A histidine on one of the target's helices stood out in this binding site, its ring able both to form hydrogen bonds and to lie against nonpolar side chains. The target was a mannosyl-glycoprotein endo-beta-N-acetylglucosamidase-like domain-containing protein from Muribaculaceae, and its partner was a 63-residue minibinder. All structures and binding outcomes here were predicted computationally, and none was measured in an experiment.

Target sequence: MGPTQIDPETMWLFVSQRNPDFPIEIAQAFYDVGQIYGIRGDVALCQSILETGWFLYTGGTAVRPEQHNYCGLGVTRKGIRGHAFKDPREGVTAQIQHLYAYASTGRLPKGEGLVDPRFSLVSRGVASTWHDLNGRWAANNHYGTQIMKLYADLCAFSASRQ

Starting binder: MNGLTPKEKMKILQDFLDELDRIEKALDEIGAGNPKNKPEADKLYKQLDKAERDFMKALGQEV

The predicted pose of the binder on its target:
């Protein structure tokens, strides 16, 4: 939980180095929705980099780019496509709601409608740190540190631009 | 202006990455995925929490 620190243009340019076709509206969604929920949207972007292979979808996932599923929601085993969302903002909102469910026990922020189809399956408030997602979000004991290494790279990129 | 030079920022980033690598390696060596090793794993996770907090504080972020 906390305020998103890295601005949308910096996040967009960071991903664009590996994926020139990466849309800025995805980075903007992470920033905007992260601020609404008090979830670090810049770190959540790094989670999606890990999950989608820099939004190239080349790492053995059955998830397709048009699903706007940036975090593998509903991917219960290899070959399963998971959930689909109508646009990038809805997909980012579903991811951040899922993180919000893990990190807190409160109601959704005022004006926010539930879009995460698996929100009710989360044990509320049990994973307030990124390494707490190990074994919960992914069967990977390195999940949290993999995300934080990407975030350190993003911070280095941000510093180099300033 | 947070008052940090580029060299100081790079040192903060490198120290953090080194600590993540150390903790990750230690978690692997003890078999942290095995519930039998939870007490040792919990000690390493506390070190990880501290490393993340120290990193964010050093960059001037709210922790």
């Amino acid at each position: 939980m906390g305020p998103t620190q890295i601005d949308p243009e910096t996040m967009w340019l960071f991903v664009s180095q590996r994926n020139p076709d990466f849309p800025i509206e995805i980075a903007q969604a992470f920033y905007d929705v992260g601020q609404i929920y008090g979830i670090r949207g810049d770190v959540a972007l790094c989670q999606s980099i890990l999950e989608t292979g820099w939004f190239l979808y080349t790492g053995g996932t059955a998830v397709r780019p048009e699903q706007h599923n940036y975090c593998g929601l509903g991917v219960t085993r290899k070959g399963i496509r998971g959930h689909a969302f109508k646009d990038p903002r809805e997909g980012v909102t579903a991811q951040i709601q899922h993180l919000y469910a893990y990190a807190s026990t409160g109601r959704l922020p005022k004006g926010e409608g539930l879009v995460d189809p698996r929100f009710s399956l989360v044990s509320r408030g049990v994973a307030s740190t990124w390494h707490d997602l190990n074994g919960r979000w992914a069967a990977n004991n390195h999940y949290g540190t993999q995300i934080m290494k990407l975030y350190a790279d993003l911070c280095a990129f941000s510093a180099s631009r300033q | 202006m947070n008052g940090l030079t580029p060299k100081e920022k790079m040192k903060i980033l490198q120290d953090f990455l080194d600590e993540l690598d150390r903790i990750e390696k230690a978690l692997d060596e003890i078999g942290a995925g095995n519930p039998k090793n939870k007490p040792e794993a919990d000690k390493l996770y506390k070190q990880l929490d501290k490393a993340e907090r120290d990193f964010m504080k050093a960059l001037g972020q709210e922790v």

That histidine, target His131, faced the binder's second helix. The binder's first helix lay along the target from His142 to Ala156, and its tail reached target Gln5, Arg40 and Tyr151. Each round made its swaps in the binder that was the running best at the time.

## Round 1: Tyr45 to Ser

Tyr45, on the binder's second helix, rested against target His131 and was swapped to Ser. Predicted affinity fell, and the starting design remained the running best. The variant could not be placed reliably on the target. Serine may have been too small to replace the ring's surface.

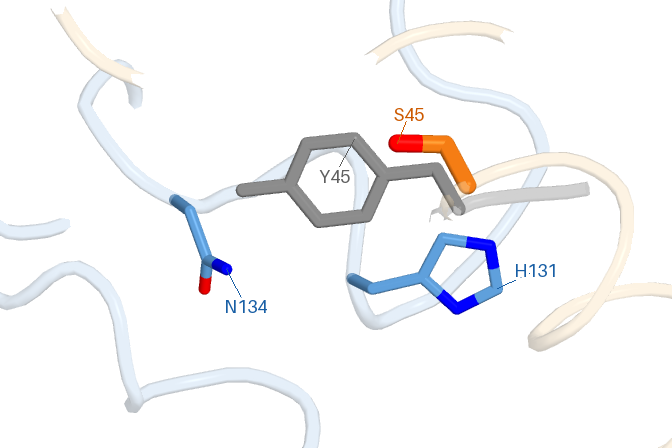
Tyr45 to Ser near target His131 and Asn134, with the old side chain gray, the new one orange and target residues blue. These views use one predicted model apiece and draw its polar contacts as dashes; the description keeps to bonds found in a majority of the models.

## Round 2: Glu52 to Thr

Farther along the second helix, Glu52 lay against target Met148. Swapping it to Thr gave a better predicted binder, which became the running best. Thr52 kept the methionine contact and added a hydrogen bond to target His131, while binder Tyr45 traded that histidine for target Asn134. Threonine probably suited this spot because it offers a hydroxyl and a nonpolar methyl on one short side chain.

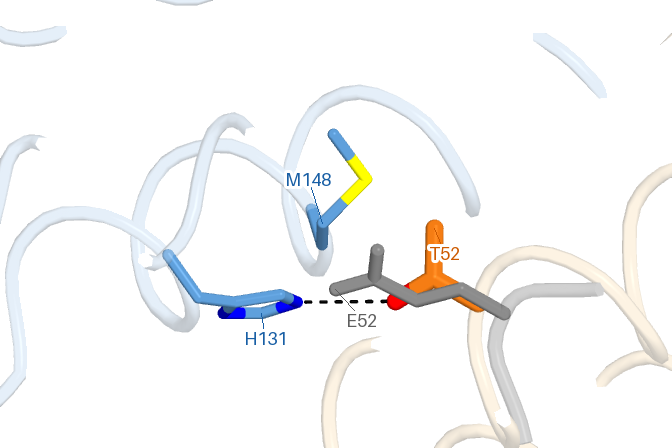
Glu52 to Thr beside target His131 and Met148.

## Round 3: Glu62 to Trp

Glu62, in the binder's tail, touched target Pro3 and was swapped to Trp. The result was a poorer predicted binder and was set aside. Trp62 still met the proline, and its backbone formed a hydrogen bond to target Arg40, while binder Tyr45 lost target Asn134. These contacts did not clearly explain the decline.

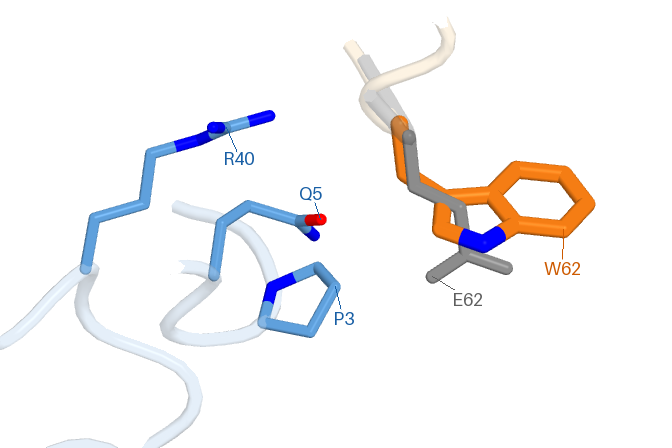
Glu62 to Trp with target Pro3, Gln5 and Arg40.

## Round 4: Leu20 to Thr

Leu20, on the first helix, nestled among target Thr145, Met148 and Lys149. With Thr in its place, predicted affinity fell, so leucine stayed. Thr20 only grazed target Thr145 and Lys149 and no longer reached the methionine, and binder Glu24 lost its salt bridge to that lysine. The patch seemed to need a longer nonpolar side chain, which can cover both methionine and the hydrocarbon stem of lysine.

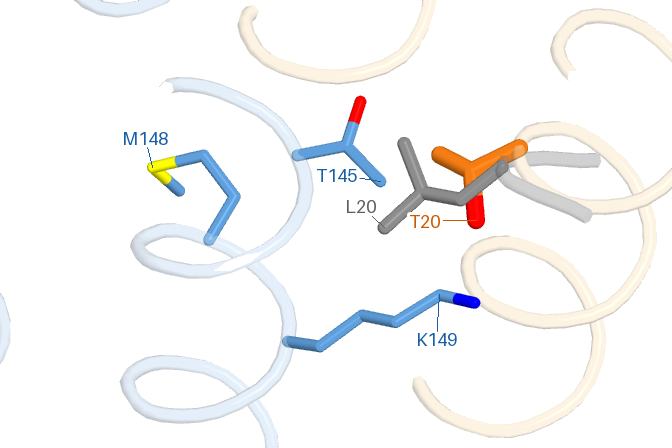
Leu20 to Thr facing target Thr145, Met148 and Lys149.

## Round 5: Met1 to Ile and Gln61 to Leu

This round paired Met1 to Ile with Gln61 to Leu, at opposite ends of the binder. Met1 had brushed target Gln162, while Gln61 had touched target Gln5 and Tyr151 and hydrogen-bonded to target Arg40 and Tyr151. Predicted affinity fell, and neither swap was kept. Ile1 made fuller contact with target Gln162, but Leu61 retained only target Gln5. Losing glutamine's hydrogen bonds was a plausible cause, though the swaps were not separated.

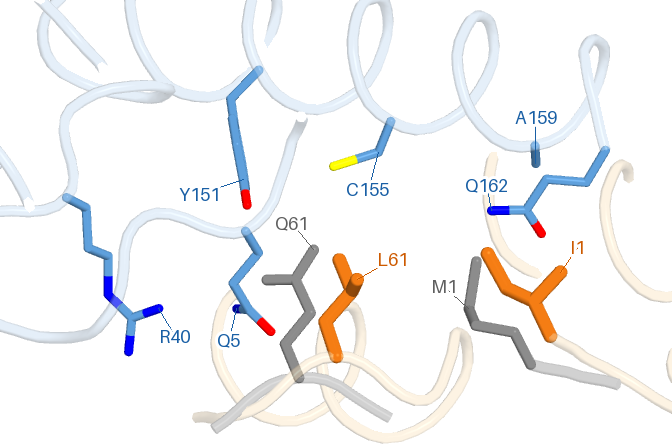
Gln61 to Leu and Met1 to Ile, with target Gln5, Arg40, Tyr151 and Gln162.

## Round 6: Gln61 to Ile

Gln61, the tail's link to target Arg40 and Tyr151, was next swapped alone to Ile. This was a far poorer predicted binder, and the running best stood. No dependable bound arrangement emerged. A glutamine amide can both donate and accept hydrogen bonds, and isoleucine's side chain can do neither, which likely mattered here.

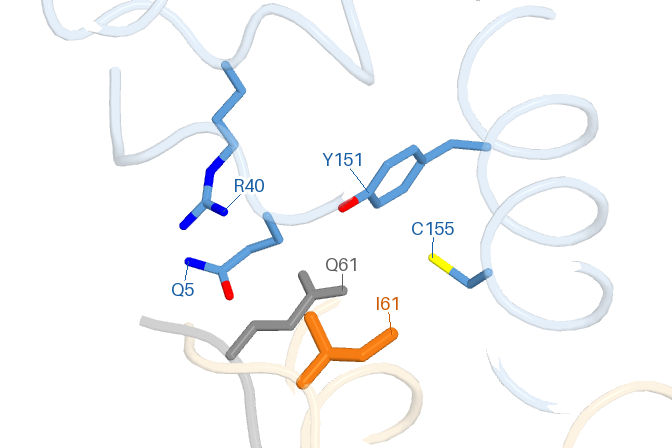
Gln61 to Ile among target Gln5, Arg40, Tyr151 and Cys155.

## Round 7: Thr52 to Gln

Thr52, which hydrogen-bonded to target His131 and touched target Met148, was swapped to Gln. Predicted affinity fell, and threonine was retained. Gln52 kept the methionine contact but lacked the histidine bond, much like the original glutamate. Since the neutral and the charged long side chain both trailed threonine, fit appeared to matter more than removing a charge.

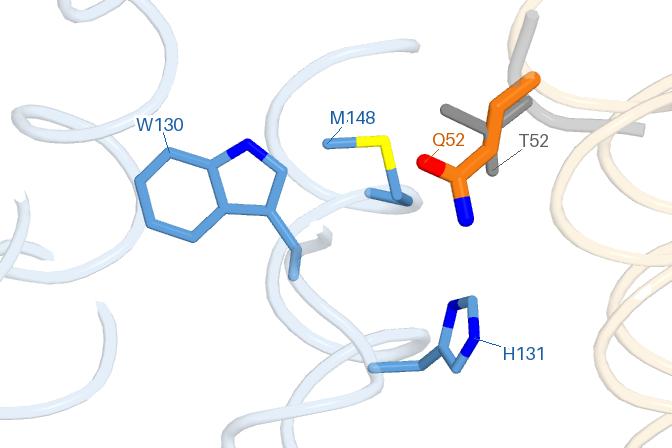
Thr52 to Gln near target Trp130, His131 and Met148.

## Round 8: Asp28 to Gln and Met56 to Glu

Asp28 to Gln on the first helix came with Met56 to Glu on the second. Asp28 had hydrogen-bonded to target His142, and Met56 had leaned on target Met148 and Tyr151. The pair made a poorer predicted binder and was dropped.

The binder shifted on the target. Gln28 had no lasting partner, Glu56 bonded to the backbone of target Trp130 and His131, and binder Leu17 and Leu20 lost nonpolar contacts. The new bonds may not have repaid the disturbed packing, but neither swap could be blamed alone.

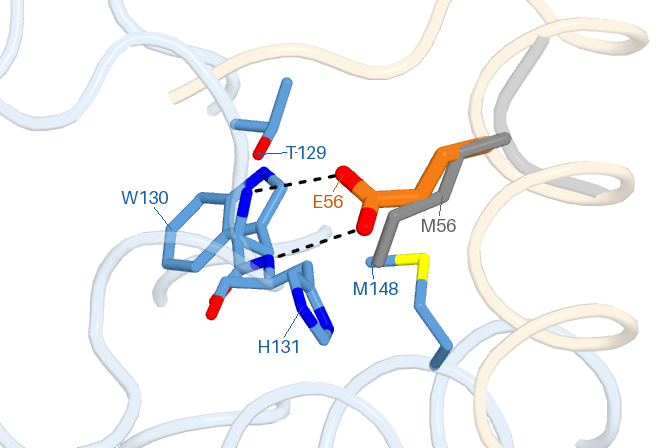
Met56 to Glu near target Thr129, Trp130, His131 and Met148, with the old binder laid onto the new pose.

## Round 9: Glu62 to Gln

Glu62, lying against target Pro3, was swapped to its neutral counterpart, Gln. Predicted affinity was essentially unchanged, and the running best kept glutamate. Gln62 made the same proline contact, suggesting that the negative charge contributed little.

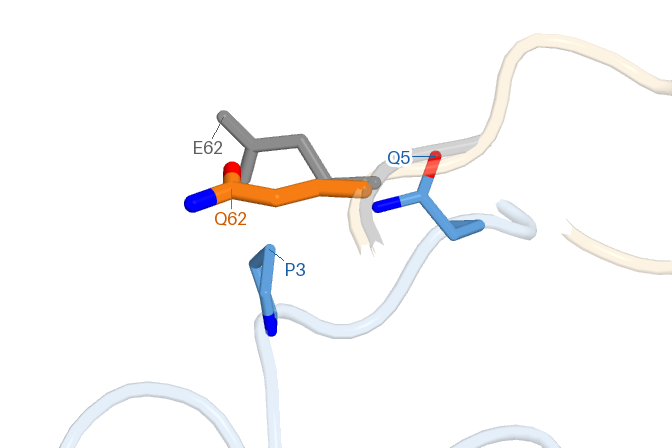
Glu62 to Gln beside target Pro3 and Gln5.

## Round 10: Asp21 to Thr and Gln61 to Asn

Asp21 to Thr replaced a first-helix residue that formed a salt bridge with target Lys149, and Gln61 to Asn shortened the amide bonded to target Arg40 and Tyr151. Predicted affinity fell sharply, and both swaps were discarded. The modelled complex was too uncertain for its contacts to be read. The lost charge, the shorter reach or both could have been responsible.

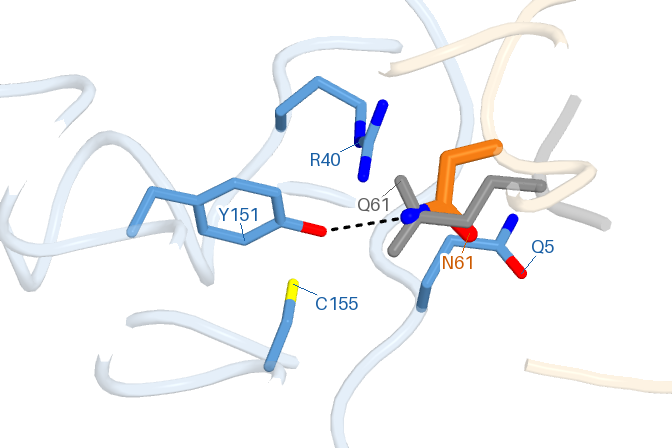
Gln61 to Asn with target Gln5, Arg40, Tyr151 and Cys155.

## Round 11: Phe55 to Trp and Gln61 to Tyr

Phe55 to Trp was combined with Gln61 to Tyr. Phe55, on the second helix, had covered target Tyr151, Ala152 and Cys155, next to Gln61's bonds with target Arg40 and Tyr151. The variant was a much poorer predicted binder and was not kept. It had no trustworthy placement on the target. Two enlarged side chains might have crowded target Tyr151, though their shares were unknown.

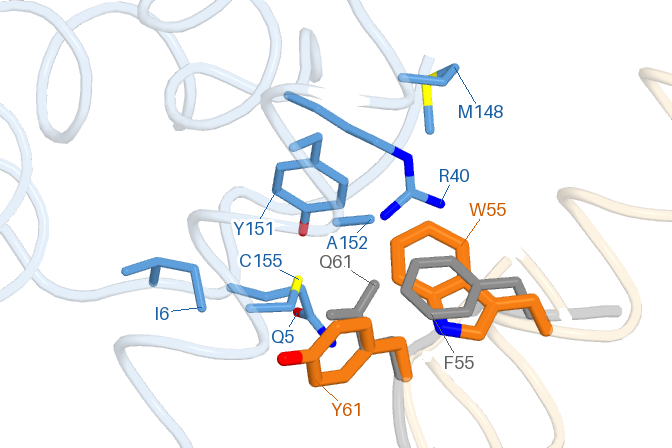
Gln61 to Tyr and Phe55 to Trp around target Arg40, Tyr151, Ala152 and Cys155.

## Round 12: Leu17 to Ile

Leu17, on the first helix, lay along target Lys149 and was swapped to its isomer, Ile. Predicted affinity held about level, so leucine stayed. Ile17 touched target Ala152 as well as the lysine. Either nonpolar shape apparently served, and the added contact brought no evident benefit.

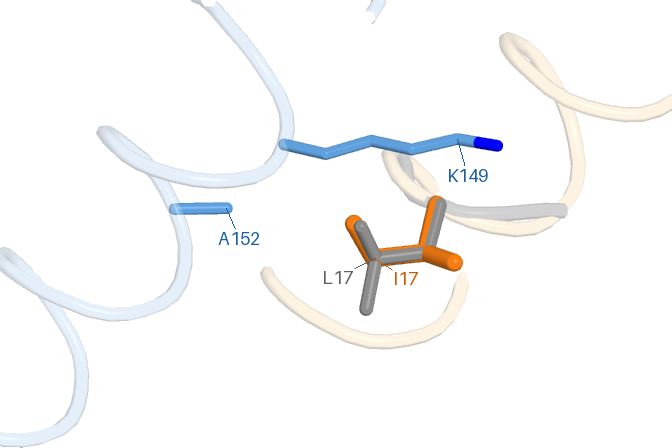
Leu17 to Ile opposite target Lys149 and Ala152.

## Round 13: Leu13 to Val

One turn earlier on that helix, Leu13 sat over target Ala152 and Ala156. When it was swapped to Val, predicted affinity rose greatly, and the variant became the running best. Val13 kept both alanine contacts, while binder Lys9 now reached target Ala159 and binder Met10 reached target Ala156. Alanines make a low, flat helix face, and the shorter valine probably let the binder's helix settle closer to it.

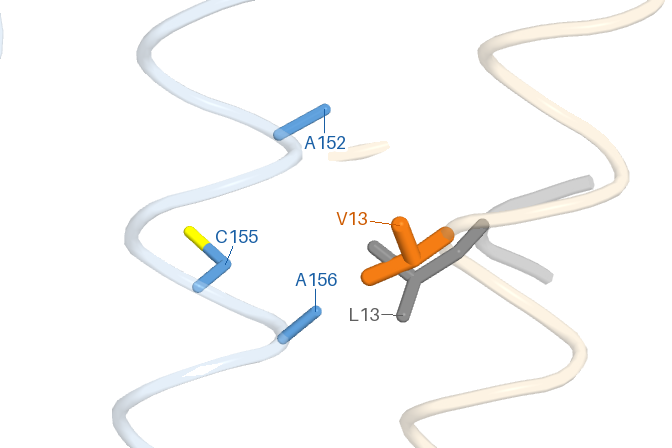
Leu13 to Val against target Ala152, Cys155 and Ala156.

## Round 14: Gln61 to Val

In the new running best, Gln61 still touched target Gln5 and bonded to target Arg40 and Tyr151. Swapping it to Val produced a far poorer predicted binder, which was set aside. Val61 kept the contact with target Gln5 but lost the side-chain hydrogen bonds. A new bond from the backbone of binder Glu62 to target Arg40 apparently could not substitute for them.

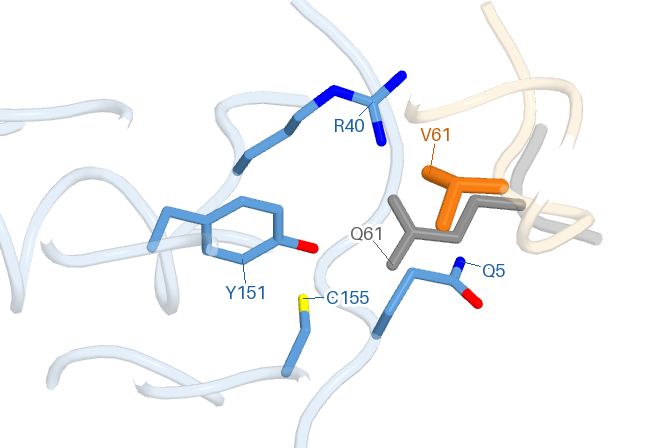
Gln61 to Val near target Gln5, Arg40, Tyr151 and Cys155.

## Round 15: Phe55 to Trp

Phe55, spanning target Tyr151, Ala152 and Cys155, was now swapped to Trp by itself. Predicted affinity fell, and phenylalanine remained. Trp55 touched the same residues, so the contacts offered no clear explanation. The larger ring may simply have fitted less comfortably.

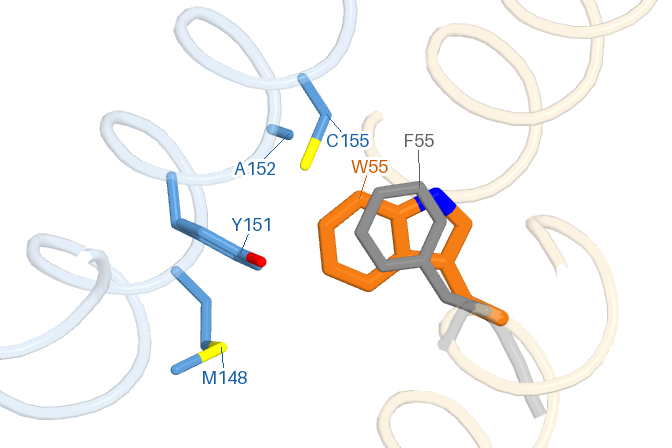
Phe55 to Trp over target Met148, Tyr151, Ala152 and Cys155.

## Round 16: Pro6 to Leu

Pro6, near the start of the first helix, made glancing contact with target Ala159 and Gln162 and was swapped to Leu. The variant was a comparable predicted binder and was not carried forward. Leu6 rested on target Ala159, and binder Met10 gained target Ser160. Extra contact at this edge of the site seemed to be worth little.

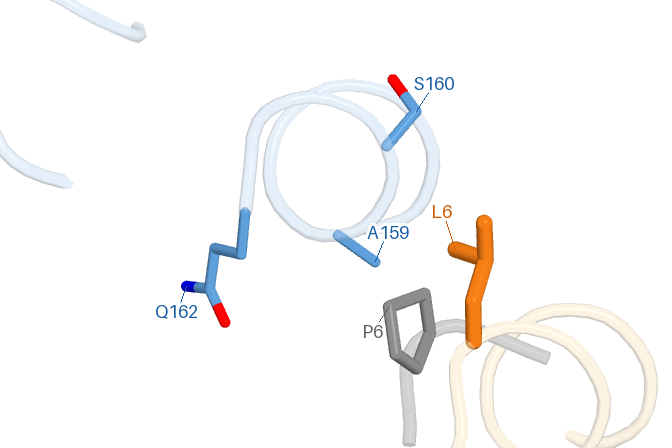
Pro6 to Leu beside target Ala159, Ser160 and Gln162.

## Round 17: Glu62 to Asp

Glu62, still against target Pro3, was shortened to Asp. Predicted affinity stayed about the same, and the running best was unchanged. Asp62 kept the proline contact and made a backbone hydrogen bond to target Arg40. That bond had also appeared in poorer variants, so it was probably not decisive.

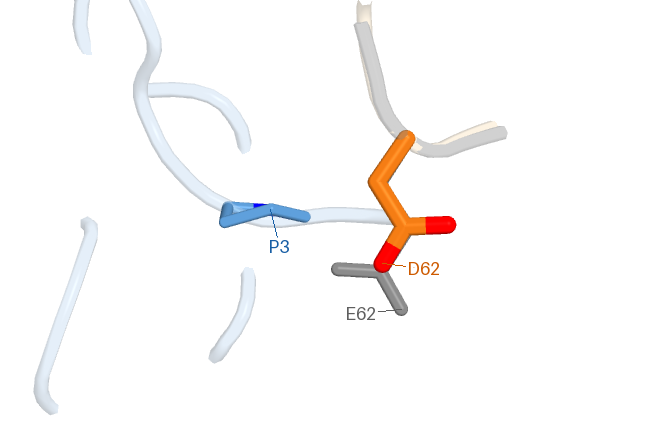
Glu62 to Asp next to target Pro3.

## Round 18: Leu48 to Ala and Arg53 to Ile

Leu48 to Ala and Arg53 to Ile were made together on the second helix. Leu48 had pressed against target His131, whereas Arg53 had no consistent partner on the target. Predicted affinity rose, and both swaps entered the running best.

Ala48 still touched the histidine and added a backbone hydrogen bond to it, while Ile53 remained without a steady contact. Binder Ala32 and Tyr45 gained target Asn141 and Asn134, respectively, although binder Glu24 lost a hydrogen bond to target His142. The smaller alanine may have allowed a closer approach, but the gain could be credited only to the pair.

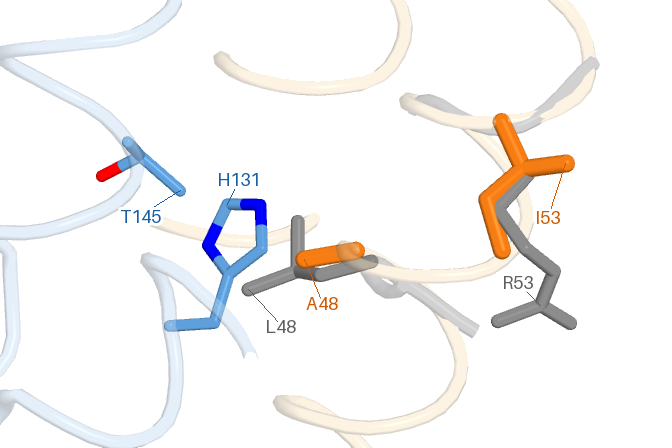
Leu48 to Ala and Arg53 to Ile, with target His131 and Thr145.

## Round 19: Ala48 to Glu

Ala48, touching target His131 and bonded to it through the backbone, was swapped to Glu. Predicted affinity fell steeply, so alanine stayed. Glu48 left the histidine and hydrogen-bonded to target Thr145, while binder Glu24 lost its hold on that threonine and binder Ala32 lost target Asn141. The new glutamate probably competed with Glu24, and fresh hydrogen bonds from binder Tyr45 and Asp49 did not appear to compensate.

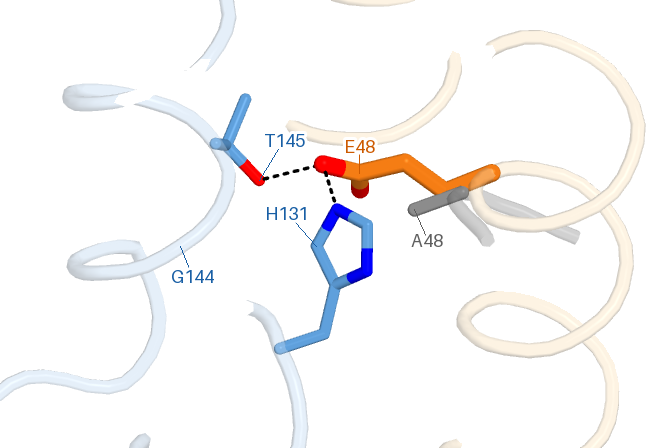
Ala48 to Glu near target His131, Gly144 and Thr145.

## The overall best

The design from round 18 ranked highest, carrying Leu13 to Val, Leu48 to Ala, Glu52 to Thr and Arg53 to Ile. It was a far better predicted binder than the start, and its interface was modelled with confidence.

Final binder: MNGLTPKEKMKIVQDFLDELDRIEKALDEIGAGNPKNKPEADKLYKQADKATIDFMKALGQEV

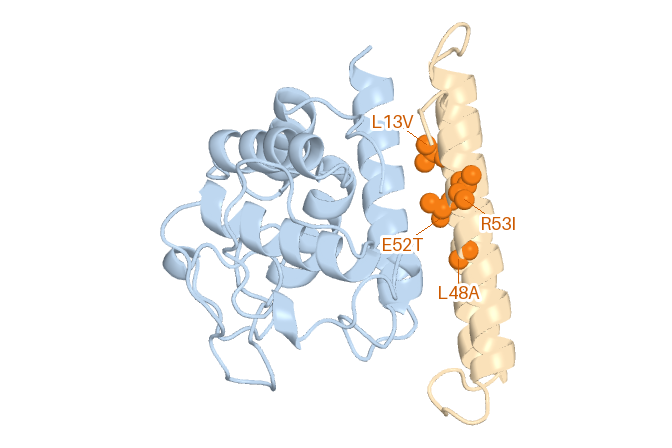
The whole final complex, with the target pale blue, the binder pale orange and side chains that differ from the start as orange spheres.

## What the predictions favored

The predictions favored a nonpolar core sized to the target helix that carries Met148, Ala152 and Ala156. Binder position 13 did best with a compact valine over the alanines, position 20 preferred leucine to threonine, and position 55 preferred phenylalanine to tryptophan. Position 17 accepted leucine or isoleucine. Binder Phe16, Met56 and Leu59 completed this surface, though none was tested alone.

Around target His131, the favored binder had threonine at 52 for its hydrogen bond, tyrosine rather than serine at 45, and alanine at 48, which arrived together with Ile53. In the tail, the predictions strongly favored Gln61, bonded to target Arg40 and Tyr151, since every variant lacking it fared worse. Binder Asp21 and Glu24 paired with target Lys149, and binder Asp28 with target His142, but their individual worth was not isolated.

The changes to avoid, on these predictions, were nonpolar replacements for binder Gln61, glutamate at 48, long polar side chains at 52, and tryptophan at 55 or 62. Leucine at 6 and glutamine or aspartate at 62 made little difference. Overall, predicted affinity seemed to depend on close fit and well-placed hydrogen bonds more than on added bulk.